Tuning a minibinder against a bacterial transposon-transfer assisting protein

The target is a bacterial transposon-transfer assisting protein, or possibly one domain of it: MNITFEERQLMSLYNTGTRVGLIAALEEMRGYLAADETELRELTDNAAAKLRRMSDAEYDALDLFPDFEKEDMDAE

The starting design is a helical minibinder of 73 residues: SSKKEIKKLYKEFKSKFDKLIKELKEKGYSEEKIKIVKTKEKIFLEQLKQNNSIDFYEFLEKLFKILVKEIKN

The predicted pose of the binder on its target:
Amino acid sequence: MNITFEERQLMSLYNTGTRVGLIAALEEMRGYLAADETELRELTDNAAAKLRRMSDAEYDALDLFPDFEKEDMDAE
Amino acid sequence: SSKKEIKKLYKEFKSKFDKLIKELKEKGYSEEKIKIVKTKEKIFLEQLKQNNSIDFYEFLEKLFKILVKEIKN
């Protein structure tokens, strides 16, 4: 699946643990966008469309929370 | 951009979240909402740490403004 960098970051920020839940979270967030936030609206719509097209297995493979695993390793 | 600029952007963004969390606590928002913001803070800061650029900082700042609207709704 070809997910852009910004799409992946947006998905990670709104991830709920399920594909359907993430789609719902993005649609809800979309409602808070101001009229002049057209680029972010387009990004959100593109991310949601890709999530709708993928399987739950493909969604799981995105590993949208890998950065939290680094917290355990981040004895930094 | 330099490592010094990365540290500056990280510090500024962390300050935005700390101020938001303090405001929510002072206004009596639920612990559930405050926990959501703390979880988002971890995600935002980690993404900035890994992908630090002015364009990405601006991207995260736009999303931070949306988060404020969502939480205060």

The site is mostly helical. It combines the target's hydrophobic F5, L13, M29, Y32, F65 and F68 with its polar Q9 and acidic E37 and E39, and the binder faces it with helices 2 and 3. All structures and outcomes here come from computation, not from measurement. Each design is compared with its parent, the best design so far, and mutations carry forward only when a design becomes the new parent.

The first design changes E to D at position 46, Q to F at 47, N to L at 51 and N to I at 73. Binder E46 has no steady contact, Q47 hydrogen-bonds to target Q9, N51 touches target F5, and N73 hydrogen-bonds to target Y32. The predicted effect is negative. The new F47 lies against target F5, R8 and Q9, but the hydrogen bonds from positions 47 and 73 are gone, and the added packing may not make up for the combined changes.

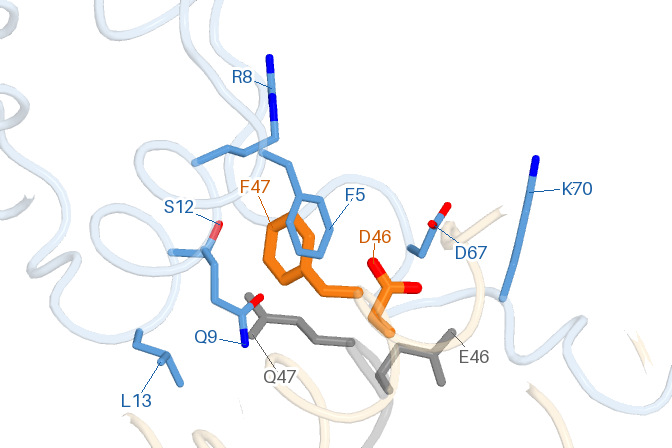
Q to F at position 47 and E to D at 46 near target F5, R8 and Q9, with old side chains gray, new ones orange and target residues blue. Only one of the repeated predictions is pictured each time, with dashes for its possible hydrogen bonds; the description keeps to bonds found in a majority of the models.

Next come L to F at position 63, which touches target L10, L13 and L40, and E to I at 70, which hydrogen-bonds to target Y14. Computed binding goes down. Binder F63 reaches target Y14 and M29, but position 70 loses its hydrogen bond, as does binder K69 to target Y32, and a salt bridge to target E39 disappears. The larger ring may be nudging helix 3 aside.

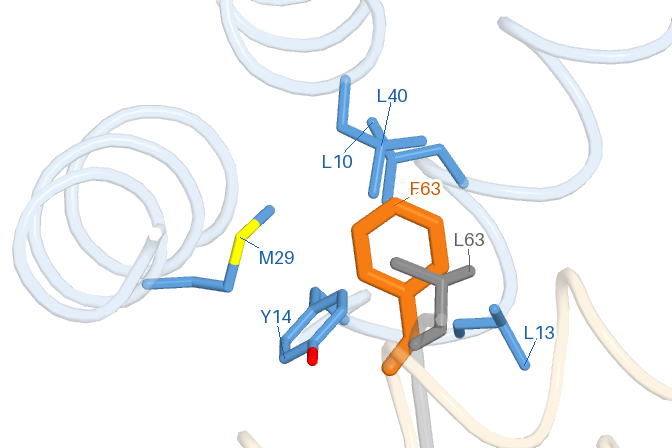
L to F at position 63 among target L10, L13, Y14, M29 and L40.

Another design pairs I to V at position 43 with K to R at 69. The isoleucine rests on target L13, F65 and F68, and the lysine hydrogen-bonds to the backbone of target Y32. The pair is expected to enhance affinity and becomes the parent. Those contacts survive, and the arginine adds a salt bridge to target E37, a plausible source of the gain, though neither mutation is tested alone.

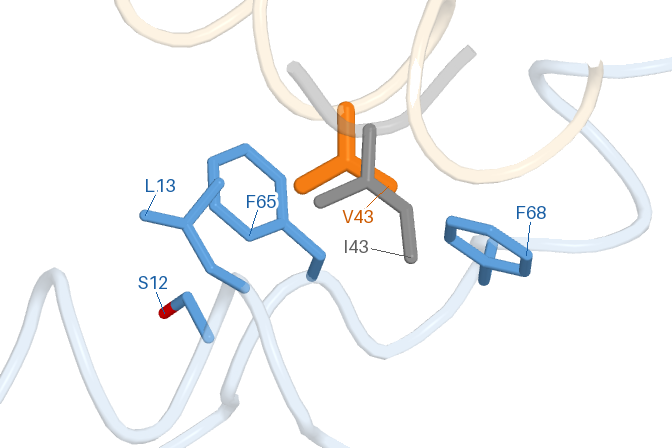
I to V at position 43 beside target L13, F65 and F68.

N to Q at position 52 alters a binder loop residue with no steady target contact. Computed binding is about the same, so the parent stays. The glutamine finds no partner either.

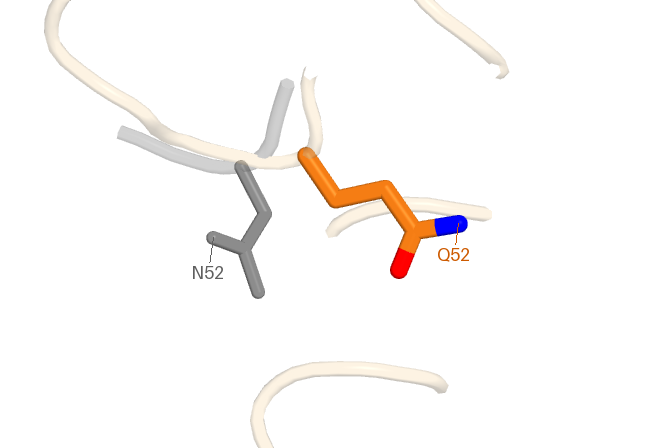
N to Q at position 52, with no target residue close enough to draw.

The next design combines K to R at position 42, Q to A at 50 and E to D at 70. In the parent, these respectively form a salt bridge with target D72, graze target F65 and hydrogen-bond to target Y14. The predicted loss is large. The binder cannot be placed with confidence, so there are no reliable contacts to explain it.

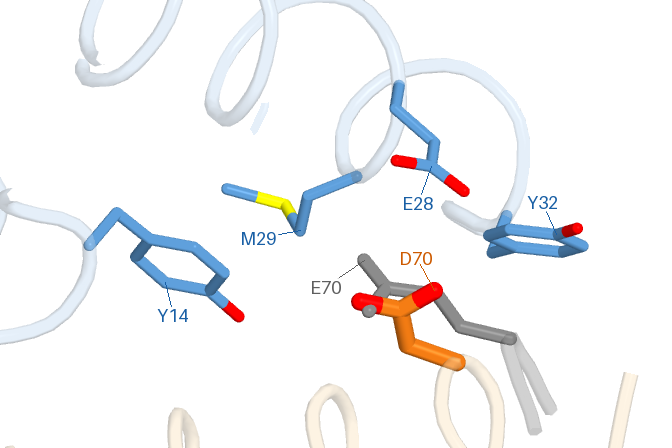
E to D at position 70 with target Y14, E28, M29 and Y32.

Q to M at position 50 replaces the glutamine that grazes target F65. The predicted effect is neutral, and the mutation is dropped. Methionine makes no lasting contact, suggesting that this position contributes little.

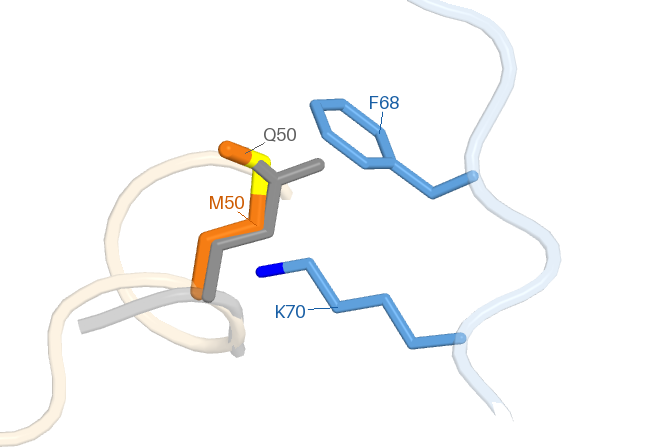
Q to M at position 50 near target F68 and K70, with the old binder overlaid on the new pose.

Now E to A at position 46, F to I at 56 and E to Q at 70 arrive together. Binder E46 touches target F65, F56 touches target F5 and Q9, and E70 meets target Y14, M29 and Y32. Computed binding goes up, giving a new parent. Each replacement actually touches less of the target, while binder F59 gains contact with target Q9 and L10. Removing negative charge near an acidic target may help, as may the repacking.

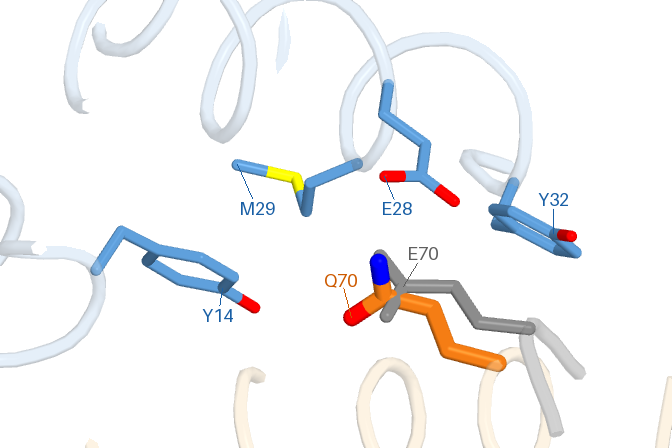
E to Q at position 70 beside target Y14, M29 and Y32.

K to E at position 38 and K to E at 42 reverse two charges. The first lysine has no steady contact, and the second leans on target F68. Predicted affinity hardly moves, and the parent is retained. Binder E42 still touches that ring, so the contact probably does not depend on charge.

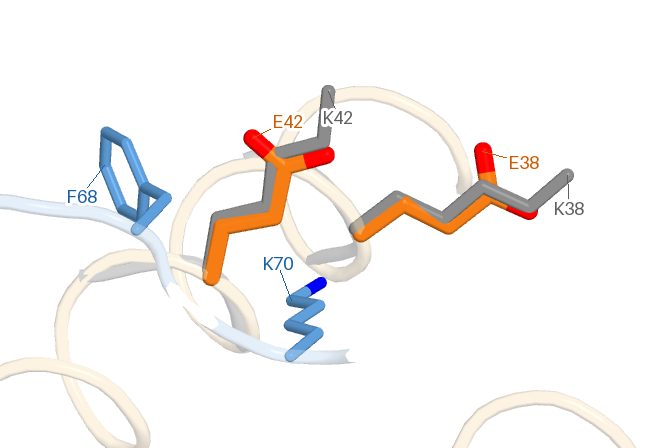
K to E at positions 42 and 38 with target F68 and K70, the old binder overlaid on the new pose.

The following design makes Q to H at position 47 and R to L at 69. The glutamine hydrogen-bonds to target Q9, and the arginine holds target Y32 and E37. Computed binding goes down sharply. Histidine finds a hydrogen bond to target S12 instead, while leucine still touches target Y32 but loses the backbone hydrogen bond and the salt bridge. Polar losses at either position could be responsible.

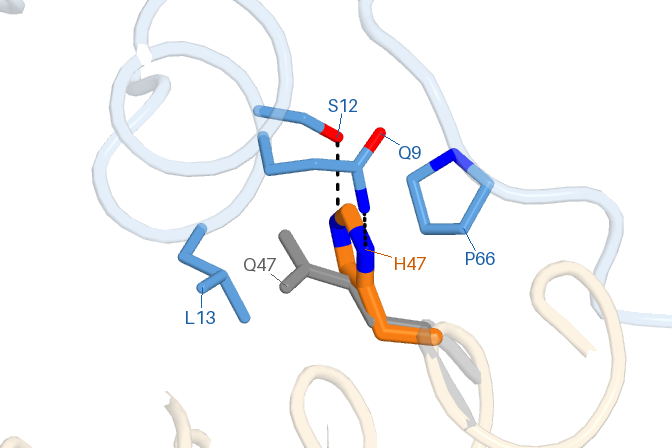
Q to H at position 47 among target Q9, S12, L13 and P66, with the old binder overlaid on the new pose.

K to R at position 35, which has no steady contact, comes with L to F at 60, which touches target L13. There is no clear predicted change, and neither is kept. The new ring only brushes target Q9 and L13, and small packing gains and losses nearby may cancel.

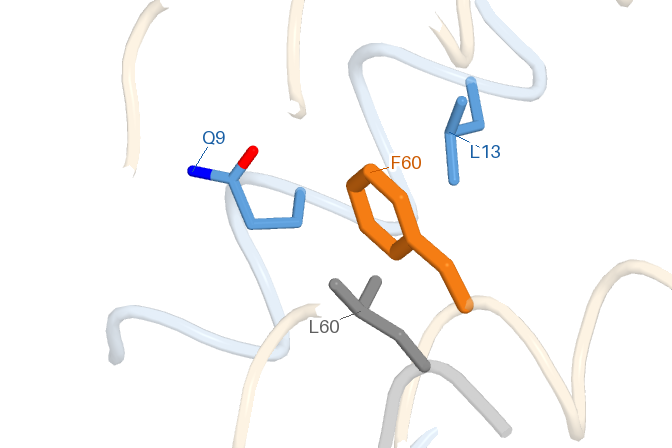
L to F at position 60 near target Q9 and L13.

Q to L at position 47 replaces a side chain that touches target L13 and hydrogen-bonds to target Q9, including its backbone. The predicted effect is positive, and this design becomes the parent. Leucine sits against target S12 and L13. Hydrophobic packing seems worth more here than the hydrogen bonds, perhaps because glutamine must shed water to form them.

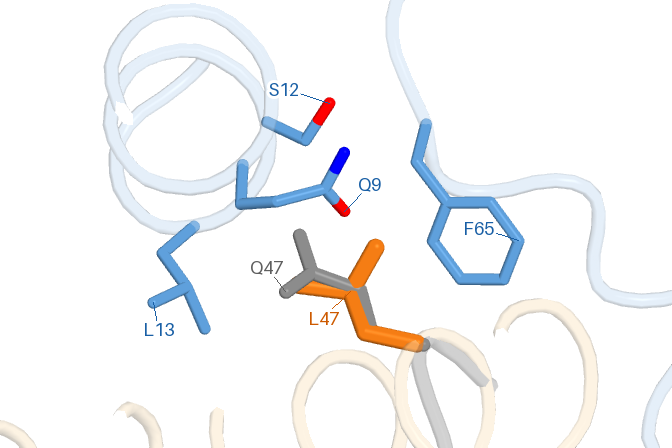
Q to L at position 47 with target Q9, S12 and L13, the old binder overlaid on the new pose.

Next are K to E at position 42, L to M at 47, K to G at 62 and K to E at 65. Binder K42 touches target F68, L47 touches target S12 and L13, K62 skims target L40, and K65 has no steady partner. The combination is expected to reduce affinity greatly. Methionine keeps the leucine's contacts, but binder E65 lies close to the like charge of target E37. Repulsion is a likely contributor, and glycine may also loosen helix 3.

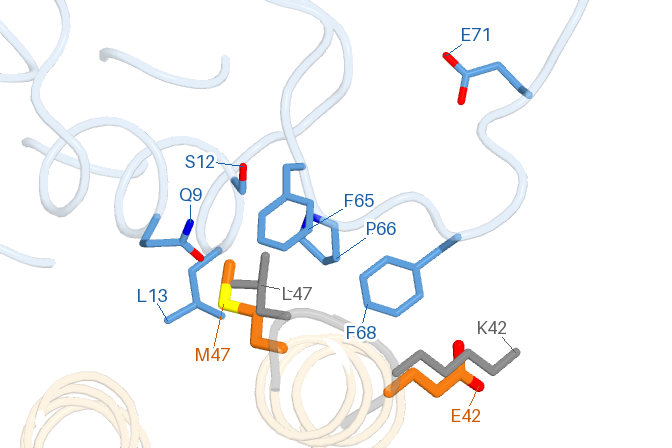
L to M at position 47 and K to E at 42 with target Q9, S12, L13 and F68.

V to T at position 43 and N to A at 73 change residues touching target L13 and P66, and target Y32, respectively. Computed binding holds level, so the parent stands. Threonine meets target L13 and F68, and alanine still reaches target Y32. Threonine's similarity in shape to valine may explain the tolerance.

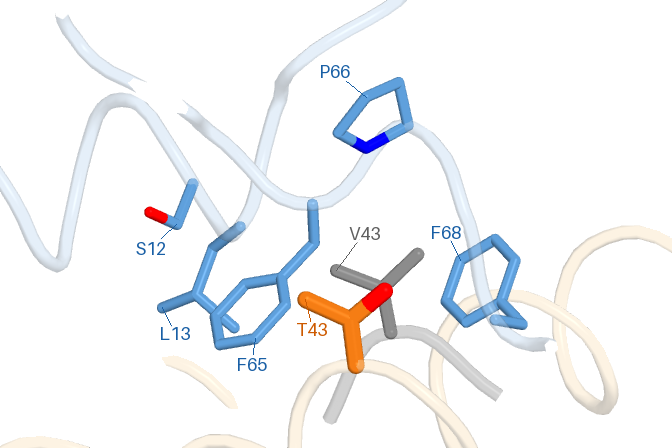
V to T at position 43 near target L13, P66 and F68.

N to Q at position 52 returns alongside Q to M at 70. The asparagine has no steady contact, while in this parent the glutamine hydrogen-bonds to target Y14 and touches target M29 and Y32. The result is a predicted gain, and both mutations carry forward. Methionine lies across target E28, M29 and Y32. Since the loop mutation alone is neutral in an earlier parent, the gain probably comes from this flexible, nonpolar side chain.

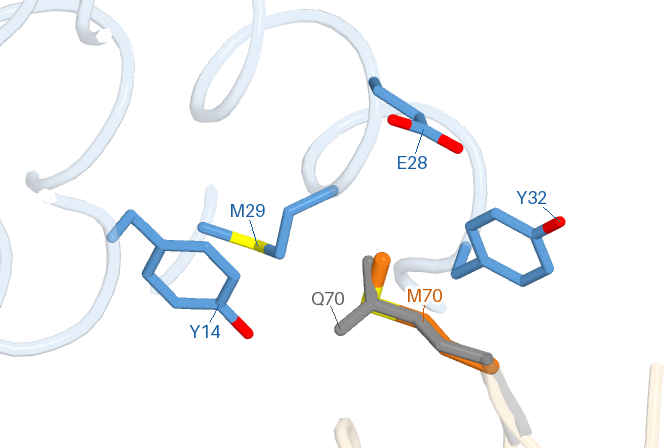
Q to M at position 70 among target Y14, E28, M29 and Y32.

Another design makes K to A at position 16, K to E at 42, L to I at 47 and M to P at 70. Binder K16 has no steady contact, K42 touches target F68, L47 meets target S12, L13 and P66, and M70 covers target E28, M29 and Y32. The predicted effect is strongly negative. Isoleucine touches only target Q9, and proline only target Y32. Proline's tendency to break helices makes it a suspect, though it is not tested alone.

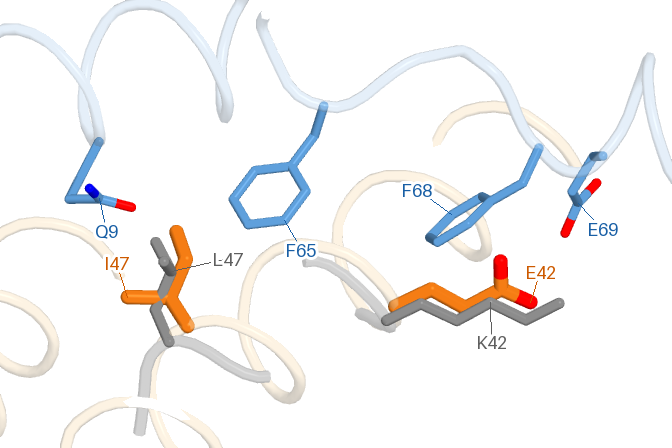
L to I at position 47 and K to E at 42 with target Q9, F65 and F68, the old binder overlaid on the new pose.

R to L at position 69 now appears by itself, replacing the arginine that bonds to target E37 and the backbone of target Y32. A large predicted loss follows. Leucine still touches the tyrosine, but both polar links vanish and the binder shifts. The arginine appears to be an anchor, and its removal could also explain the earlier loss with histidine at position 47.

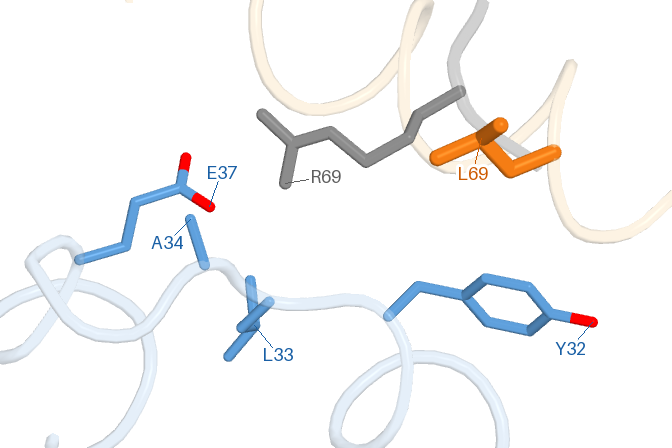
R to L at position 69 beside target Y32, L33, A34 and E37.

L to F at position 45 is paired with A to L at 46. The old leucine grazes target E71, while the alanine touches target P66 and F68 and makes a backbone hydrogen bond to target E71. Computed binding goes down. Binder L46 meets target F65 and F68, but binder L47 leaves target S12 and L13, and binder N51 loses its hydrogen bond to target Q9. The added bulk may disturb how helix 2 sits.

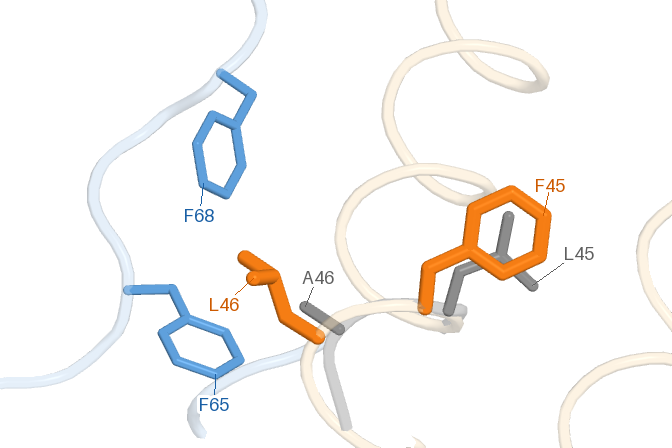
A to L at position 46 and L to F at 45 near target F65 and F68, with the old binder overlaid on the new pose.

The next design makes I to M at position 6, K to R at 8, L to V at 47 and I to V at 66. The first two have no steady contacts. Binder L47 touches target S12, L13 and P66, and I66 touches target M29, L33 and L40. The set is expected to enhance affinity and is kept. Binder V47 meets target Q9, L13 and F65, V66 retains target M29 and L33, and T39 gains target F68 and E69. Smaller side chains may let the helices settle differently, though no single mutation can take the credit.

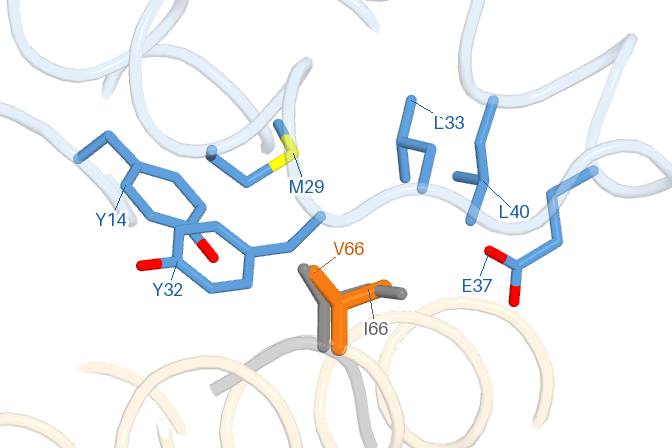
I to V at position 66 among target M29, L33 and L40.

That design is the best overall, with a large predicted gain over the start: SSKKEMKRLYKEFKSKFDKLIKELKEKGYSEEKIKIVKTKEKVFLAVLKQNQSIDIYEFLEKLFKVLVRMIKN

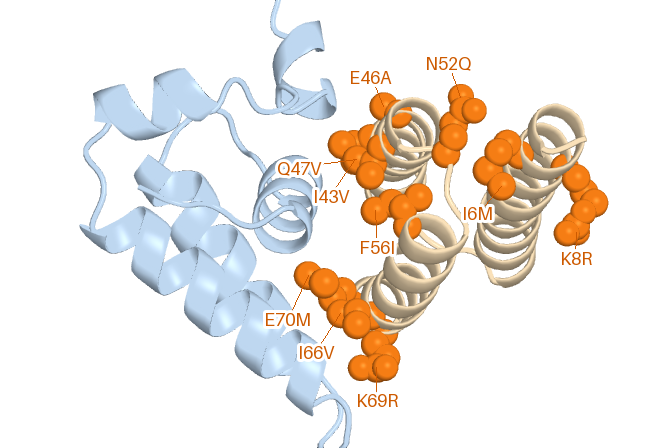
The final complex, with the target pale blue, the binder pale orange and side chains that differ from the start as orange spheres.

The predictions favor a hydrophobic binding face with a polar anchor. The clearest preference is arginine at binder position 69, linking to target E37 and the backbone of target Y32. Beside it, methionine at 70 suits the surface around target M29 and Y32. Around target L13 and F65, the favored binder side chains are modest in size: valine at 43, alanine at 46, and leucine or valine at 47, with valine tested only alongside other mutations. Binder F44, I56, F59, L60, L63 and V66 extend the nonpolar face, while K40 and N51 supply hydrogen bonds.

Binder positions 35, 38, 42, 50 and 52 each tolerate a substitution with little predicted effect. The predictions argue most directly against trading the arginine at 69 for leucine. Less certainly, because these mutations come in groups, they disfavor bulky replacements at binder positions 45, 46 and 63, an acidic residue near target E37, and glycine or proline in helix 3.